Interviewer: A helix-borne tyrosine, beside a glycine and lysine loop, marks this site on pig triokinase/FMN cyclase (TKFC).

The target sequence is: KQMVRVLERVCTTLLGLEDQLNALDRAAGDGDCGTTHSRAARAIQGWLKESPPPASPAQLLSKLSLLLLEKMGGSSGALYGLFLTAAAQPLKAKTDLAAWSAAMDAGLEAMQKYGKAAPGDRTMLDSLWAAGQELQAWKSPGANLLPVLTKALLENAEAAAEATKNMEAGAGRASYISSARLDQPDPGAVAAAAILRAILE

The starting nanobody is: QLQLVESGGGLVQPGGSLRLSCEASGFTFSDYAMGWYRQAPGKQRELVAFILSKGWTIYADSVKGRFTISRDNAKNTVYLQMNSLRPEDTAIYYCAAYLYFQQSKSYWGKGTPVTVSS

How should the outcomes be read?

Designer: All structures and binding effects are computed, not measured, and reflect how a prediction rates the interface. Each trial makes swaps in the parent sequence, the best binder so far. Numbering runs sequentially along each chain, without an antibody scheme.

Interviewer: What does p.Trp56Leu do in CDR2?

Designer: The starting binder has no reliable placement on the target, so Trp56 has no assignable contacts. Predicted binding is weaker, and the swap is dropped. The placement stays uncertain, so contacts cannot explain why.

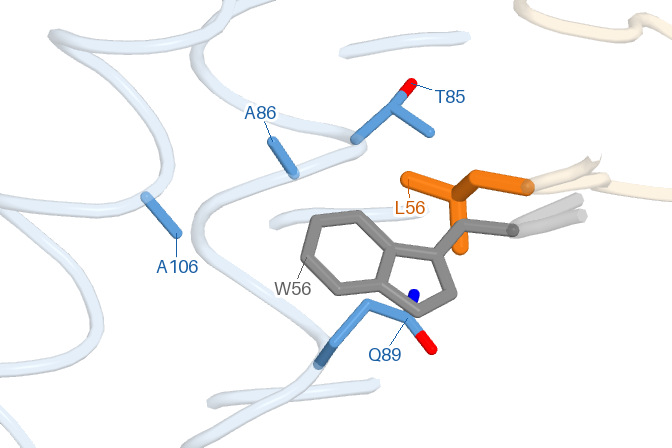
The p.Trp56Leu swap with target Thr85, Ala86 and Gln89, showing the old side chain in gray, the new in orange and target residues in blue. Dashes in these pictures mark polar contacts in a single prediction; the text follows the consensus of the predictions, so the two can differ.

Interviewer: And p.Leu52Asn, in the same loop?

Designer: Leu52's partners are equally unclear. The variant underperforms in silico, leaving the parent sequence unchanged. Again there is no trustworthy interface to interpret.

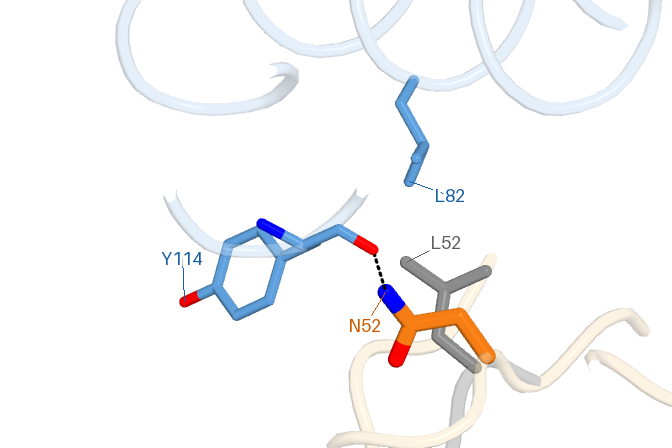
The p.Leu52Asn swap with target Leu82 and Tyr114, the old binder overlaid on the new pose.

Interviewer: What about p.Leu52Tyr?

Designer: This replaces the same unplaced leucine. The variant is expected to be a stronger binder and becomes the parent sequence. The nanobody now has a defined position, with Tyr52 resting against target Ala78 and Leu82 and hydrogen bonding to their backbone. Tyrosine probably anchors it by pairing a ring that covers nonpolar helix surface with a hydroxyl that reaches the main chain.

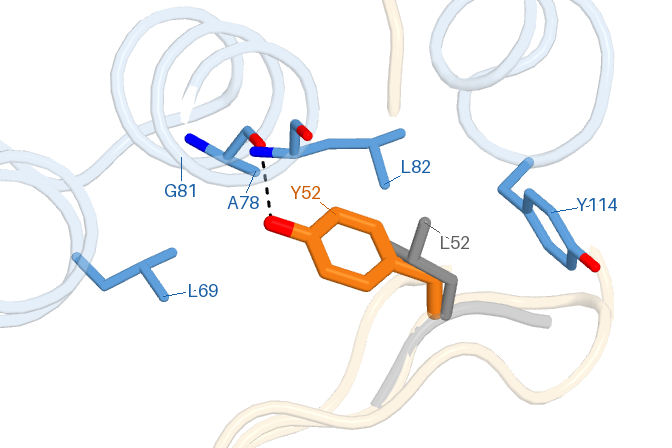
The p.Leu52Tyr swap with target Ala78, Gly81 and Leu82, the old binder overlaid on the new pose.

Interviewer: How does p.Asp31Glu + p.Tyr52Gln fare?

Designer: Asp31, in CDR1, forms a salt bridge with target Lys116, while Tyr52 holds the helix. Predicted binding is far weaker, so neither swap stays. The binder loses its defined placement. Removing the ring is a plausible cause, though this trial cannot separate the swaps.

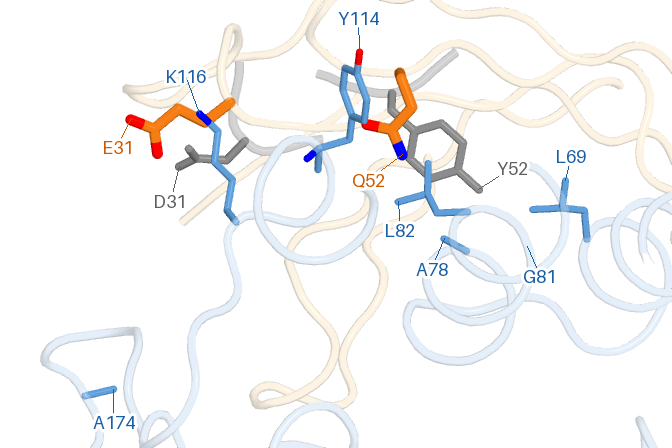
The p.Asp31Glu + p.Tyr52Gln swaps with target Ala78, Leu82 and Lys116.

Interviewer: What happens with p.Phe101Asp in CDR3?

Designer: Phe101 lies against target Lys116, Ala117, Thr123 and Arg173, its backbone hydrogen bonding to that arginine. Predicted binding is about the same, and the parent sequence stands. Asp101's backbone bonds to target Ser75, while binder Gln102 and Gln103 rearrange their contacts. The loop's adjustment may offset the missing ring.

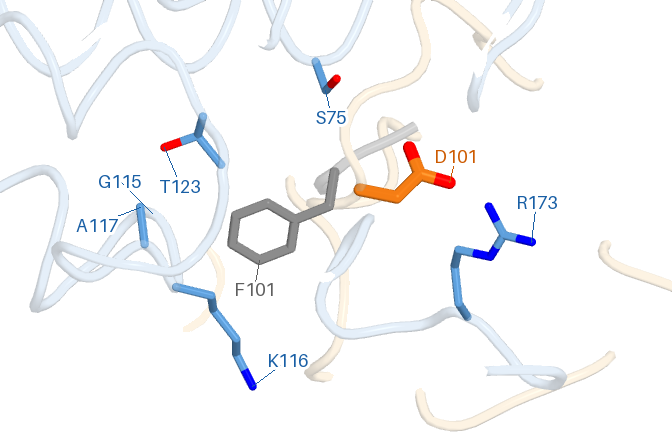
The p.Phe101Asp swap with target Ser75, Lys116, Thr123 and Arg173.

Interviewer: And p.Tyr52His?

Designer: Tyr52 supplies packing and hydrogen bonds at target Ala78 and Leu82. This swap is expected to reduce affinity sharply and is discarded. No dependable binding position remains. An aromatic ring alone seems insufficient, perhaps because histidine is shorter and more polar.

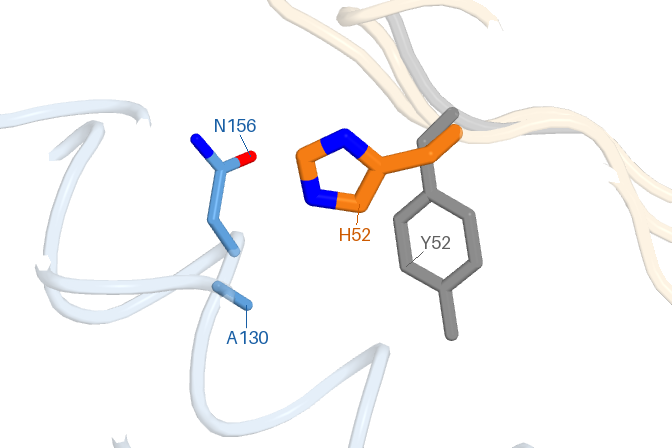
The p.Tyr52His swap with target Ala130 and Asn156, the old binder overlaid on the new pose.

Interviewer: What comes of p.Lys54Glu + p.Phe101Pro?

Designer: Lys54, in CDR2, leans on target Tyr114, and Phe101 contacts the patch around target Lys116 and Arg173. The variant is expected to be a far stronger binder, and both swaps carry forward. Glu54 still meets Tyr114, and Pro101 retains target Ala117 and Thr123. Binder Tyr52 now reaches Tyr114 too, and Gln102 bonds to the backbone of target Asp121. Glutamate may suit the nearby positive Lys116, and proline may stiffen CDR3, but neither can be credited alone.

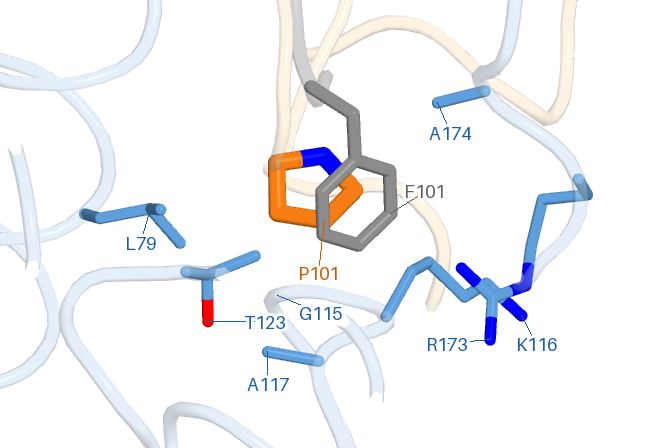
The p.Phe101Pro swap with target Lys116, Ala117, Thr123 and Arg173.

Interviewer: What does p.Ser53Asp do in CDR2?

Designer: Ser53 only grazes target Tyr114 and Lys116. The variant underperforms in silico, so serine stays. Asp53 gains a salt bridge to Lys116, as does binder Asp31 to target Arg173, but binder Tyr52 and Tyr98 lose touch with target Tyr114 and Gly73, respectively. The salt bridges may not repay the cost of stripping water from the charges.

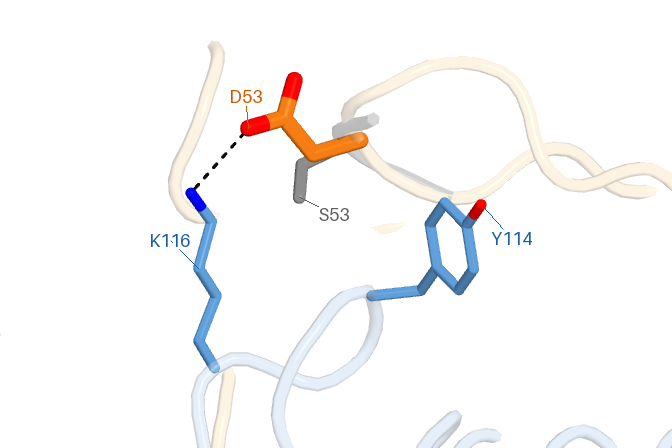
The p.Ser53Asp swap with target Tyr114 and Lys116.

Interviewer: And p.Ser106Asp in CDR3?

Designer: Ser106 has no lasting contact with the target. The swap is expected to enhance affinity and joins the parent sequence. Asp106 hydrogen bonds to the backbone of target Gly74, although binder Tyr52 slips off target Tyr114. Glycine leaves its main chain accessible, which probably rewards a well-placed polar partner.

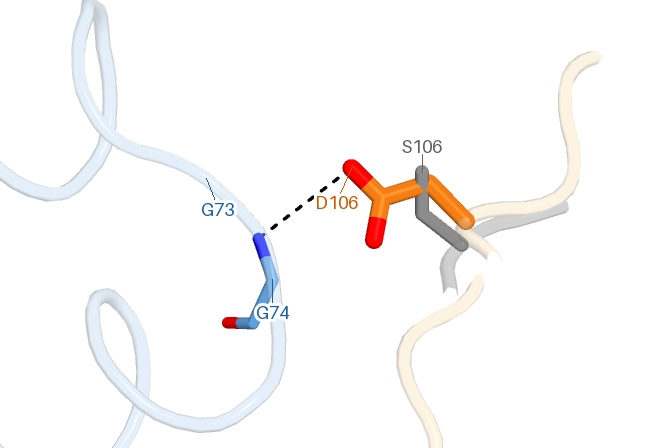
The p.Ser106Asp swap with target Gly73 and Gly74.

Interviewer: How about p.Trp56Tyr?

Designer: Trp56 now covers target Leu82, Thr85, Ala86 and Tyr114. Predicted binding is stronger with the swap, which is kept. Tyr56 preserves those contacts except Ala86, so contacts alone don't explain the gain. A smaller aromatic may fit these helices more comfortably; leucine, tried in a different background, offers no ring.

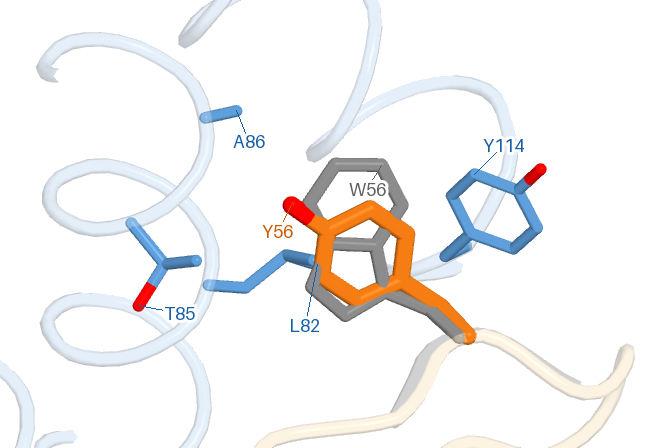
The p.Trp56Tyr swap with target Leu82, Thr85, Ala86 and Tyr114.

Interviewer: What about p.Tyr98Thr + p.Gln103Gly, both in CDR3?

Designer: Tyr98 rests on target Gly73 and Gly74, and Gln103 bonds to target Ser75 through side chain and backbone. The pair slightly outperforms the parent sequence in silico and is adopted. Thr98 keeps Gly74, Gly103 holds Ser75 through its backbone, and binder Ser104 gains hydrogen bonds to target Asp30 and Asp32. Some packing against target Thr123 and Arg173 is lost. Less bulk may let the loop settle, though each swap's share is unknown.

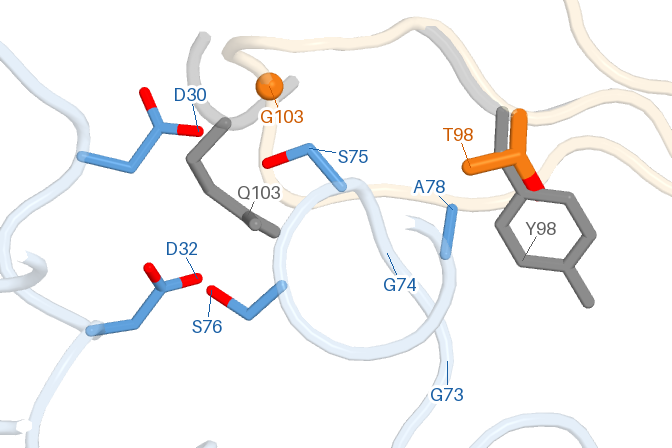
The p.Tyr98Thr + p.Gln103Gly swaps with target Asp30, Asp32, Gly74 and Ser75.

Interviewer: How does p.Asp31Trp + p.Ile58Leu compare?

Designer: Binder Asp31 now just brushes target Lys116, while Ile58, in CDR2, sits against target Leu69 and Thr85. Expected affinity is essentially unchanged, and neither swap is kept. Leu58 makes the same contacts, and Trp31 bonds to Lys116 through its backbone, suggesting that the large ring adds little.

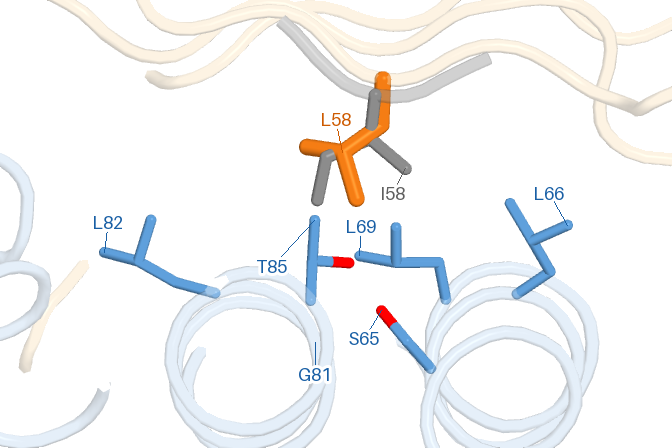
The p.Ile58Leu swap with target Leu69, Leu82 and Thr85.

Interviewer: And p.Gln102Val in CDR3?

Designer: Gln102 now hydrogen bonds to the backbone of target Arg122. The variant performs comparably in silico, so glutamine remains. Val102 loses that bond and merely skims target Ser75, which suggests the bond is dispensable.

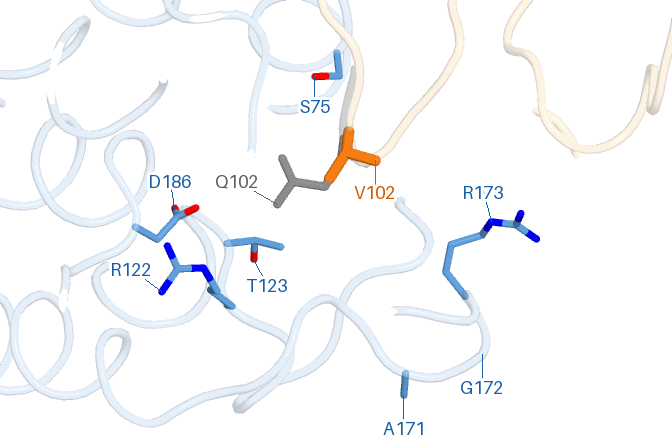
The p.Gln102Val swap with target Ser75, Arg122 and Arg173.

Interviewer: What does p.Asp106Thr do?

Designer: Asp106 bonds to the backbone of target Gly74. Predicted binding holds roughly level, and the parent sequence is retained. Thr106 makes the same bond, so that interaction probably matters more than the negative charge.

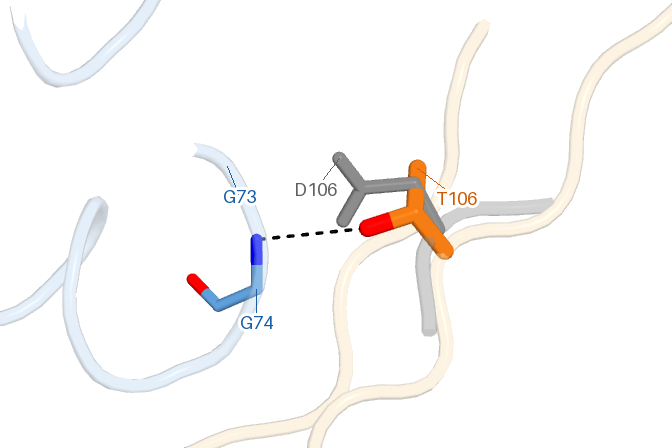
The p.Asp106Thr swap with target Gly73 and Gly74.

Interviewer: Which design leads overall?

Designer: It carries p.Leu52Tyr + p.Lys54Glu + p.Trp56Tyr + p.Tyr98Thr + p.Phe101Pro + p.Gln103Gly + p.Ser106Asp. Its interface is confidently modelled, and predicted binding is far stronger than at the start.

Its sequence is: QLQLVESGGGLVQPGGSLRLSCEASGFTFSDYAMGWYRQAPGKQRELVAFIYSEGYTIYADSVKGRFTISRDNAKNTVYLQMNSLRPEDTAIYYCAATLYPQGSKDYWGKGTPVTVSS

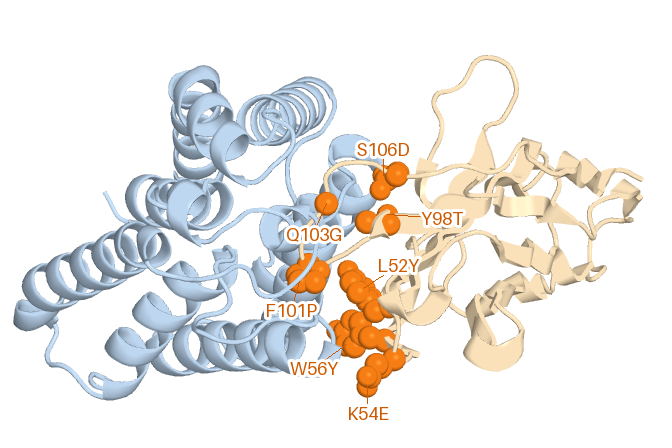
The final complex, with the target pale blue, the binder pale orange and side chains that differ from the start as orange spheres.

Interviewer: What does this target want from a binder?

Designer: The predictions favor aromatic and nonpolar CDR2 side chains against the target's helices. Binder Tyr52 is central, engaging target Ala78 and Leu82, with Tyr56 against target Tyr114 and an aliphatic residue at 58 beside target Leu69. Binder Leu47, Phe50 and Tyr100 add packing but are untested.

In CDR3, they favor aspartate or threonine at 106 to bond with target Gly74 and, slightly, compact Thr98 and Gly103 together. Glu54 and Pro101 are strongly favored as a pair, while binder positions 31 and 102 look more tolerant. The predictions argue against shorter or purely aliphatic side chains at 52, aspartate at 53 despite its salt bridge and, on the starting background, leucine at 56.